A binder at this site has to cover a water-shy patch of methionine, leucine and aromatic side chains while also meeting the polar and acidic groups of a neighbouring helix. Burying the patch is favorable, but any polar group buried along with it needs a partner to replace the water it loses.

The target is UPF0250 protein COB30_24000 from an Ectothiorhodospiraceae bacterium: MSTDDTDNNGKNNGINNGNNGDRATNRNHSDDLESVIKYPCEFPVKAMGKNDAQLEAAVLDIIHRHAPGLKEGAIKTRPSSNGKYLSITITITAQNRAQLDAIYQELTDCERVLMAL

The starting binder is a nanobody (VHH): EVQLLESGGGLVQPGGSLRLSCAASGRTSSIKRMGWFRQAPGKGREFVATINRSGTSTYYGDSVKGRFTISRDNSKNTAYLQMNSLRAEDTAVYYCAALAKGRPVTPGGSRGSYWGQGTQVTVSS

The two are predicted to dock like this:
């Protein structure tokens, strides 16, 4: 259960527990957490934006350029309840930190992406 | 680096209002969008609202549209979430987020975004 690939568990704790002191020093804590990712790994890359075909195409283009050869079923989309927004999750086999950093930098630069998760 | 500090959470009765603030400091010029997410006990994080740097592009999650308004004051590098007509279902920890260039991916935290520590909002009679 206590996996370091977790959401915000940290050490089965430290999510937002323990005075959040660890959160208050996130940049140092994040550096430590980053050093424990073991590659290759399955990594769900998430982006959100307005629900239109141009968002999906833009996100897919970014992912394909850095992680070609997506498996069947790697792409999942979830529209908001009224369909106005789309969350796109693309699970890749991440090979190293530089690959992930490049993907998220391009997502951040993409004007159609409202948030990357 | 960017640091985000939320404030304004608290206890409020159904139908009431609260205004959350998120003050950004550090390399604030790298921020492209600010937003709010929330997490109720036992649930994943839910999108609440987002706003671009100029304030001309705003979007809201379906459950809060019409009741919440996001705004920002660039002179203070601060985003606000005005929450009206609050309901018990709005009870959650509210997190400020900033989509900013230059943030490395981490296994337990930010992925292209910076996050605040969260502020608790409790709607209860």
């Amino acid at each position: 259960m206590s996996t370091d690939d977790t959401d915000n568990n940290g050490k089965n704790n430290g999510i937002n527990n323990g005075n959040n002191g660890d959160r208050a020093t996130n940049r140092n804590h994040s550096d430590d957490l980053e050093s424990v990712i073991k590659y290759p790994c399955e990594f769900p890359v998430k982006a959100m934006g307005k629900n239109d075909a141009q968002l999906e195409a833009a996100v897919l283009d970014i992912i394909h350029r850095h992680a070609p050869g997506l498996k069947e079923g790697a792409i999942k989309t979830r529209p908001s309840s009224n369909g106005k927004y789309l969350s796109i999750t693309i699970t890749i086999t991440a090979q190293n930190r530089a690959q992930l950093d490049a993907i998220y930098q391009e997502l951040t630069d993409c004007e159609r992406v409202l948030m990357a998760l | 680096e960017v640091q985000l500090l939320e404030s304004g959470g608290g206890l409020v009765q159904p139908g009431g209002s609260l205004r959350l603030s998120c003050a950004a400091s550090g390399r604030t010029s790298s921020i492209k969008r600010m937003g709010w997410f929330r997490q109720a006990p036992g649930k994943g994080r839910e999108f609440v609202a987002t706003i671009n740097r100029s304030g001309t592009s705003t979007y809201y999650g379906d459950s809060v549209k019409g009741r919440f308004t996001i705004s920002r004051d660039n002179s203070k590098n601060t985003a606000y979430l005005q929450m009206n007509s609050l309901r018990a279902e709005d009870t959650a920890v509210y997190y400020c987020a900033a989509l900013a260039k230059g943030r490395p991916v981490t296994p337990g935290g930010s992925r292209g975004s910076y996050w605040g520590q969260g502020t608790q909002v409790t709607v209860s009679s």

Every structure and every effect on binding described here is computed, not measured. Numbering runs sequentially along each chain and follows no antibody scheme. Each step alters the parent, meaning the best design so far, and substitutions always refer to the binder.

At the outset, the binder's framework residues Phe37, Phe47 and Trp115 cover the target's Met48, Met115 and Leu117. CDR1 and CDR2 converge on target Leu114, while CDR3 runs along the helix bearing Tyr104, Thr108 and Asp109.

Step 1 combines Leu99Ile and Pro107Gly in CDR3, and predicted binding is weaker. In the parent, Leu99 rests against the target's Thr108 and Met115, and Pro107 against its Leu33, Val36 and Ile37. The variant cannot be placed reliably, so its contacts are unknown. Isoleucine branches closer to the backbone and glycine removes a rigid ring; either might unsettle the loop.

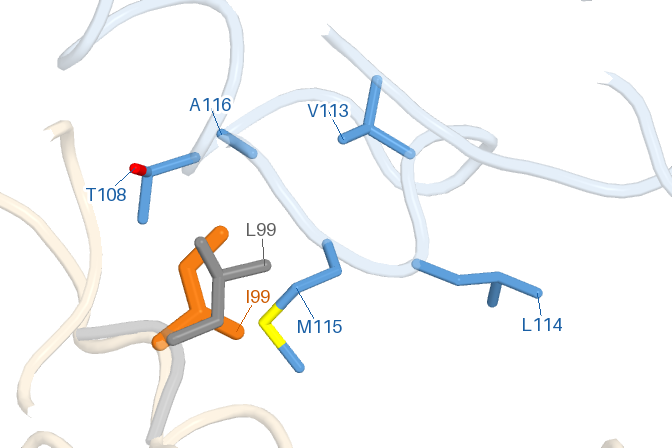
Leu99Ile laid onto the parent's pose near target Thr108 and Met115, with the old side chain gray, the new one orange and target residues blue. Dashes in these pictures mark polar contacts in a single prediction; only those that persist from model to model count as bonds in the text.

Step 2, Thr50Asn with Tyr59Gln in CDR2, gives a poorer predicted binder. Both original residues touch target Leu114, and the tyrosine also lies against target Lys50 and Tyr85. No dependable pose emerges, but amides would plausibly cover this largely nonpolar surface less well.

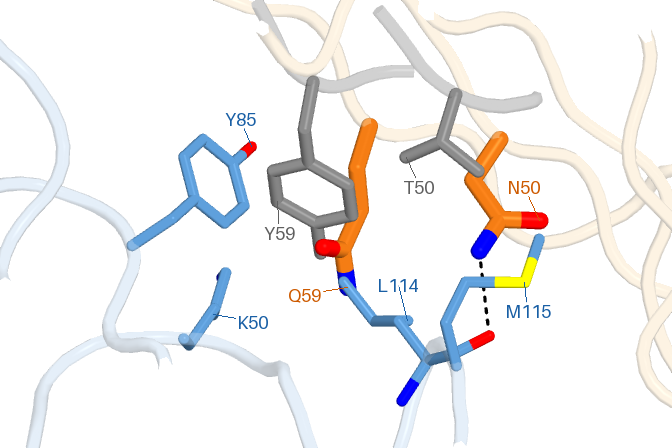
Thr50Asn and Tyr59Gln with target Lys50, Tyr85 and Leu114.

Step 3 pairs Lys32His in CDR1 with Thr106Asn in CDR3, for a predicted loss. The parent's Lys32 hydrogen-bonds to the backbone of target Thr108, and its Thr106 touches target Ser30. The shorter histidine may not reach that backbone, though the modelled complex is too uncertain to tell.

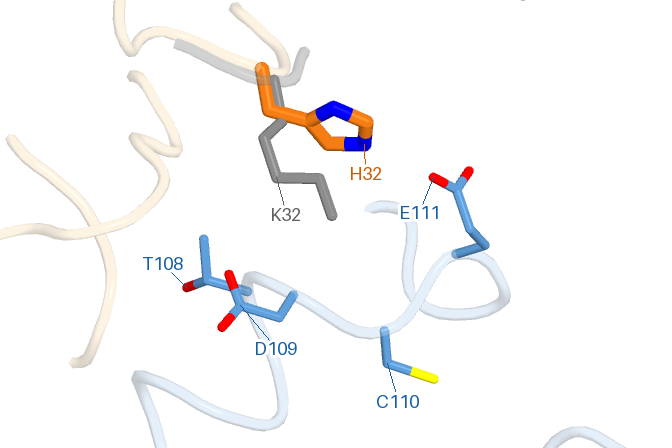
Lys32His beside target Thr108 and Asp109.

In step 4, Arg33Ile in CDR1 and Tyr59Trp in CDR2 underperform in silico. Both original side chains lean on target Leu114, and the variant's placement is unresolved. More hydrophobic replacements are not enough here, perhaps because their shapes fit less well.

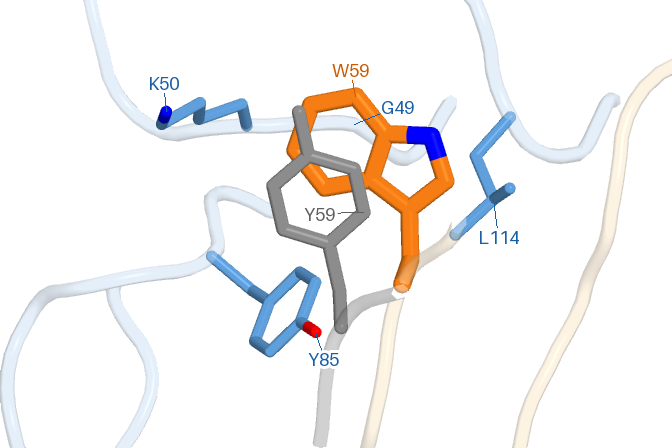
Tyr59Trp near target Lys50, Tyr85 and Leu114.

With Lys32Ser, Arg33Ile and Gly112Phe in step 5, predicted affinity falls. The substitutions remove the CDR1 side chains that meet target Thr108 and Leu114, and put a ring where CDR3's glycine only grazes target Tyr104 and Thr108. Lost reach and crowding are both possible, but there is no trustworthy pose to distinguish them.

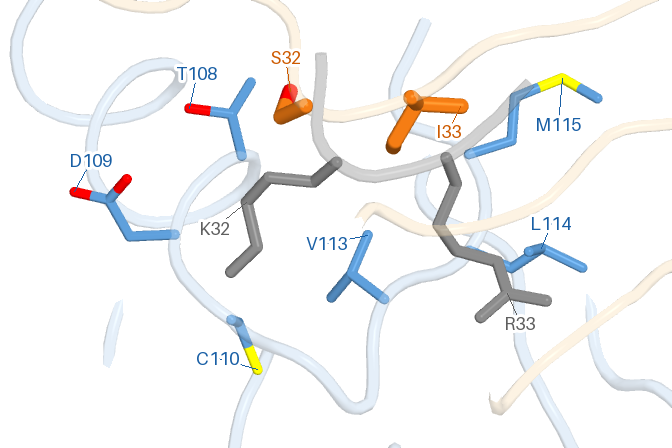
Lys32Ser and Arg33Ile near target Thr108 and Leu114.

Step 6 brings Leu99Lys, Lys101His and Arg111Pro into CDR3, and predicted affinity rises. Lys99 keeps the leucine's contacts with target Thr108 and Met115 and adds hydrogen bonds to the backbone of target Thr108, Cys110 and Val113. Carbonyls at the end of a helix often lack partners, so they probably suit lysine's ammonium group.

His101 trades a salt bridge with target Asp109 for hydrogen bonds to that residue and Gln105. Pro111 keeps the arginine's contact with target Phe43 and meets Tyr104 instead of Leu117, setting a nonpolar ring against aromatic ones. The pose also shifts, and no substitution can be credited alone. This variant becomes the parent.

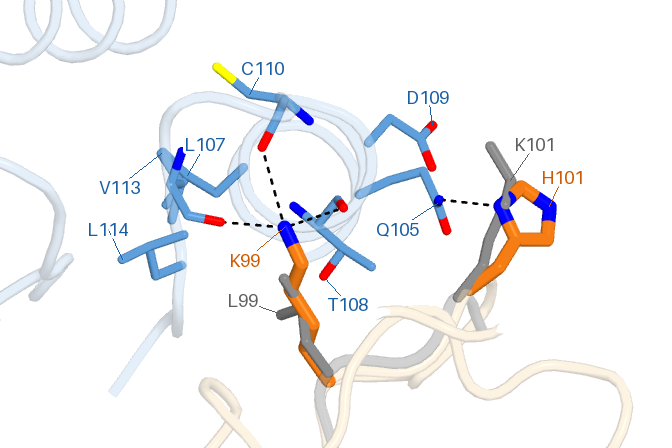
Leu99Lys and Lys101His with target Gln105, Thr108, Asp109, Cys110 and Val113.

Step 7, Lys99Gln with Gly108Thr in CDR3, weakens predicted binding. Gln99 still touches target Met115 but exchanges the lysine's hydrogen bonds for bonding to the backbone of target Ala116. The binder shifts, its Arg33 takes up the backbone of target Thr108 and Val113, and its Phe37 and Phe47 lose touch with target Met48 and Tyr85, respectively. Binder position 108 has no lasting contact in either form, making the lysine's removal the likelier cause, although threonine could alter the loop.

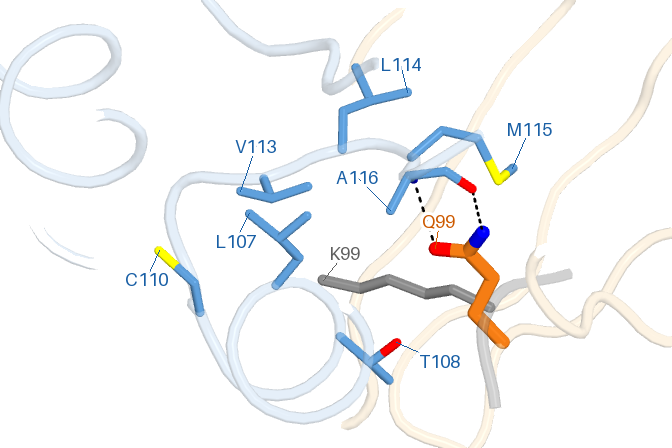
Lys99Gln among target Thr108, Cys110, Val113, Met115 and Ala116.

Step 8 introduces Ser110Glu and Tyr114Ser in CDR3, and the predicted loss is large. The parent's Ser110 only brushes target Leu117, its Tyr114 makes no persistent contact, and the variant finds no credible pose. The contacts do not explain this result; the tyrosine may support the binder's own loop.

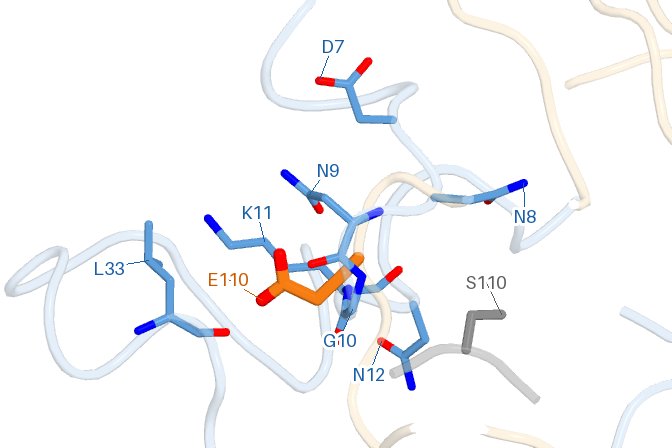
Ser110Glu laid onto the parent's pose near target Asp7 through Asn12.

In step 9, Arg33Ser, Gly102Pro and Ser110Tyr make a poorer predicted binder. Ser33 stays against target Leu114 and hydrogen-bonds to its backbone, while Tyr110 hardly engages the target. Pro102 loses the glycine's backbone hydrogen bond to target Gln105, consistent with proline's lack of an amide hydrogen. In the shifted pose, binder Arg103 gains a salt bridge to target Asp101, but binder Val105 lets go of Leu100 and Asp101. The new bonds apparently do not make up for this.

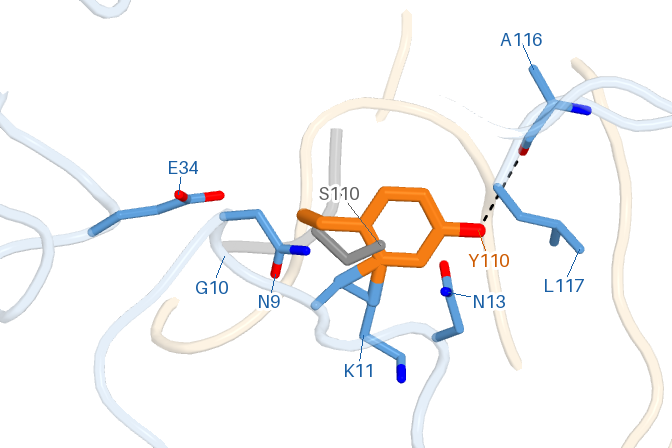
Ser110Tyr with target Glu34, Ala116 and Leu117.

Step 10 combines Arg33Lys, Lys99Arg and Pro107Ala, and predicted affinity drops. Arg99 hydrogen-bonds to target Thr108 and touches Met115 and Ala116, while Lys33 leaves target Leu114 to take over the backbone of Cys110 and Val113. Ala107 meets target Ile37 instead of Val36. As the pose moves, binder His101 and Gly102 lose their hydrogen bonds to target Gln105. Keeping the positive charges is not sufficient, which suggests that their geometry matters.

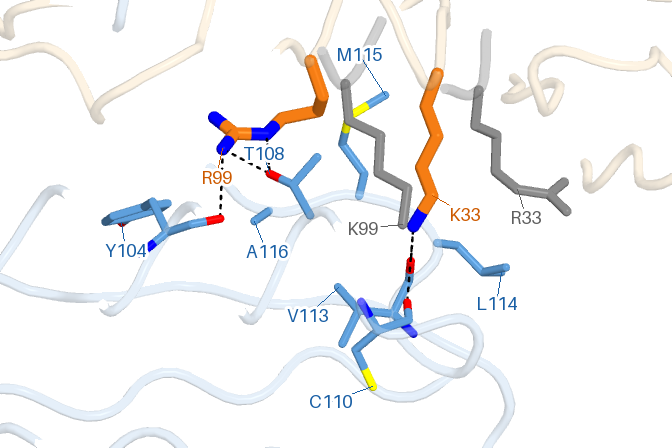
Arg33Lys and Lys99Arg near target Thr108, Cys110, Val113 and Leu114.

Step 11, with Arg33Val, Lys99His and Val105Gln, underperforms by a wide margin in silico. The parent uses these positions to reach target Leu114, the backbone at the helix end, and Leu100, respectively. The variant's docking is unresolved, but histidine lacks lysine's reach and dependable charge, and glutamine would put a polar group against a leucine.

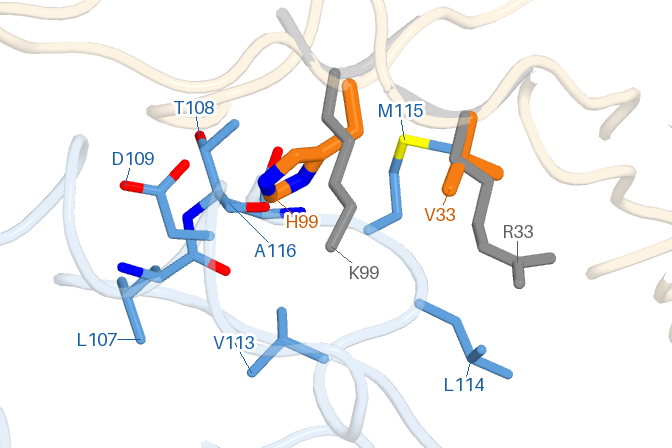
Arg33Val and Lys99His laid onto the parent's pose near target Thr108, Val113 and Leu114.

Step 12 makes His101Phe, Gly109Ser and Ser110Leu in CDR3, and predicted binding is weaker. The phenyl ring cannot form the histidine's hydrogen bonds to target Gln105 and Asp109 and scarcely meets them. Ser109 gains a backbone hydrogen bond with target Arg97 and Leu110 touches target Glu34, but the shifted binder loses Val105's hold on target Leu100 and Asp101. This polar face of the helix seems to prefer a polar partner.

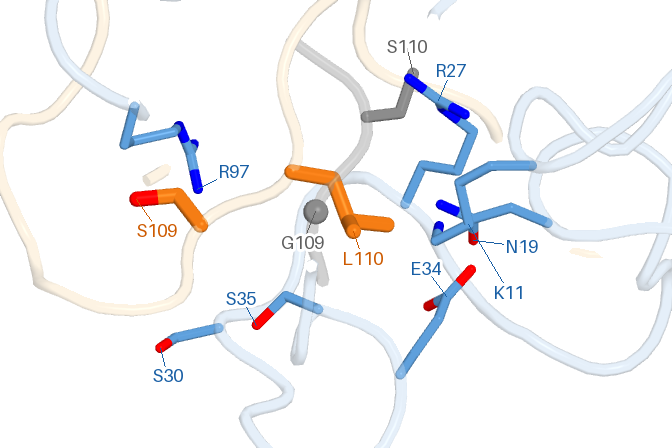
Gly109Ser and Ser110Leu near target Glu34 and Arg97.

With Pro107Thr, Ser110Asn and Ser113Arg in step 13, predicted affinity is about the same, and the parent is kept. The proline's contact with target Val36 disappears, as do Ser113's contact with target Met115 and its hydrogen bond to the Ala116 backbone. All the new side chains only skim the target, and binder Gly102 loses its bond to target Gln105 as the pose shifts. These interactions may be dispensable, since nothing in the contacts visibly compensates for them.

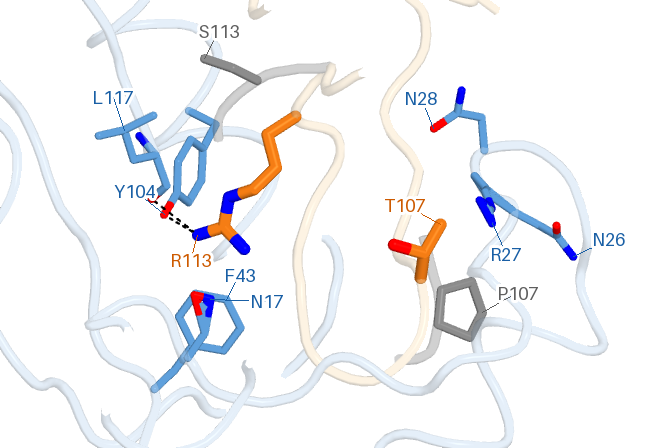
Pro107Thr and Ser113Arg near target Phe43, Tyr104 and Leu117, with the parent laid onto the new pose.

Step 14, Lys32Tyr in CDR1 with Pro104Tyr in CDR3, gives a much poorer predicted binder. In this parent, Lys32 forms a salt bridge with target Asp109, and Pro104 sits at the margin of target Arg97 and Asp101. No reliable complex is obtained. Losing the charge pair, loosening the loop or adding bulk could each contribute.

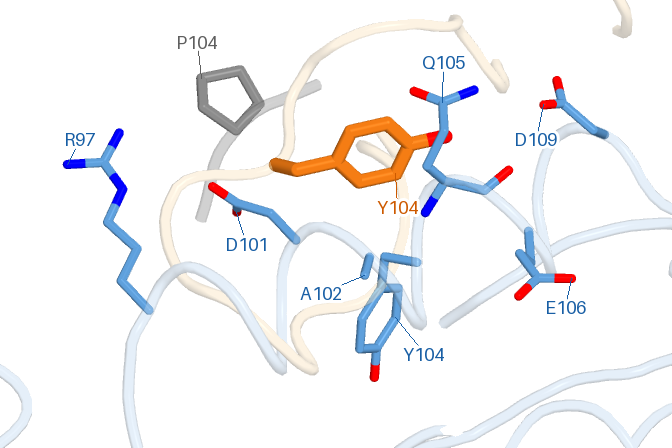
Pro104Tyr laid onto the parent's pose near target Arg97 and Asp101.

Step 15 pairs Arg103Lys with Ser113Ala in CDR3, for a large predicted gain. Binder position 103 remains peripheral, grazing target Gln105. Ala113 keeps the contact with target Met115 but gives up the serine's hydrogen bond to the Ala116 backbone. The pose adjusts so that binder Pro111 reaches target Leu117, while binder Lys99 releases Met115. A small nonpolar side chain may sit more comfortably against methionine, but the contacts do not account for the size of the change, and neither substitution is tested alone. Both are carried forward in the new parent.

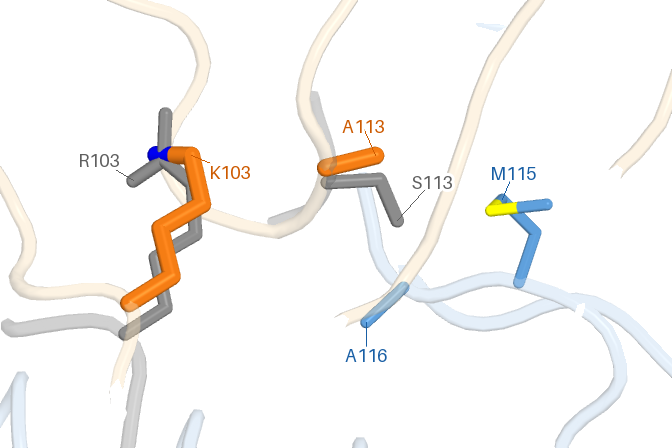
Arg103Lys and Ser113Ala, with target Met115 and Ala116 drawn.

In step 16, Lys99Val, Ala100Thr and Gly109Gln in CDR3 make predicted affinity fall sharply. Valine cannot supply the lysine's hydrogen bonds to the backbone of target Thr108, Cys110 and Val113, whereas the parent's Ala100 and Gly109 have little or no target contact. The lysine's removal is a plausible cause, though the variant has no convincing pose and the other substitutions could distort the loop.

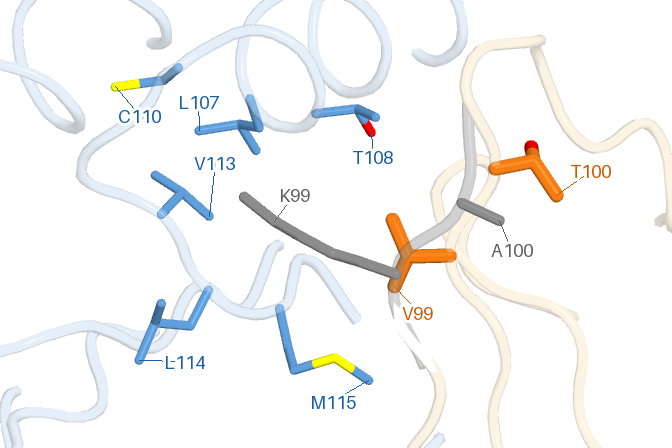
Lys99Val and Ala100Thr near target Thr108, Cys110, Val113 and Met115.

The best design overall comes from step 15 and carries Leu99Lys, Lys101His, Arg103Lys, Arg111Pro and Ser113Ala. It is a far better predicted binder than the starting nanobody, with moderate confidence in its modelled interface.

Its sequence is: EVQLLESGGGLVQPGGSLRLSCAASGRTSSIKRMGWFRQAPGKGREFVATINRSGTSTYYGDSVKGRFTISRDNSKNTAYLQMNSLRAEDTAVYYCAAKAHGKPVTPGGSPGAYWGQGTQVTVSS

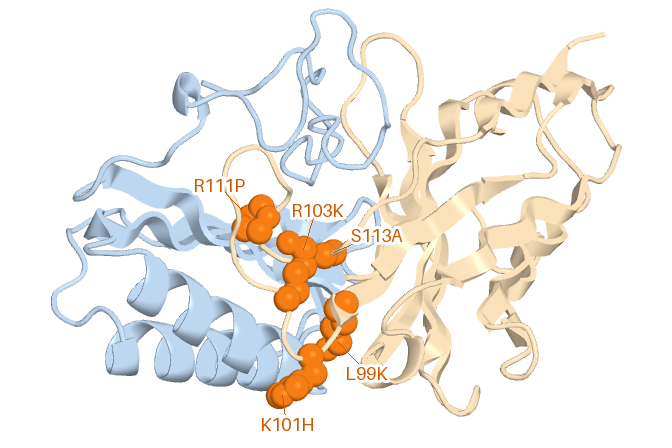
The whole final complex, with the target pale blue, the binder pale orange and side chains that differ from the start as orange spheres.

Against this target, the predictions favor close nonpolar coverage combined with precisely placed polar groups. At binder position 99 they favor lysine, which reaches the backbone of target Thr108, Cys110 and Val113; every variant replacing it fares worse, though always with other substitutions present. At 101 they favor a hydrogen-bonding side chain such as histidine, facing target Gln105 and Asp109. Compact nonpolar residues suit the rest of the CDR3 footprint: Val105 against target Leu100 and Tyr104, Pro111 against Phe43, Tyr104 and Leu117, and Ala113 against Met115. The binder's Arg33, Thr50 and Tyr59 cover target Leu114, and its framework aromatics, which are never varied, cover Met48, Tyr85, Met115 and Leu117.

The predictions disfavor variants that put amides at binder positions 50, 59 or 105, proline at 102 or phenylalanine at 101, and those that replace Lys32 or Tyr114. Adding bulk at the edge of the interface brings no predicted benefit. Because every step changes several residues, these preferences are inferences from combinations.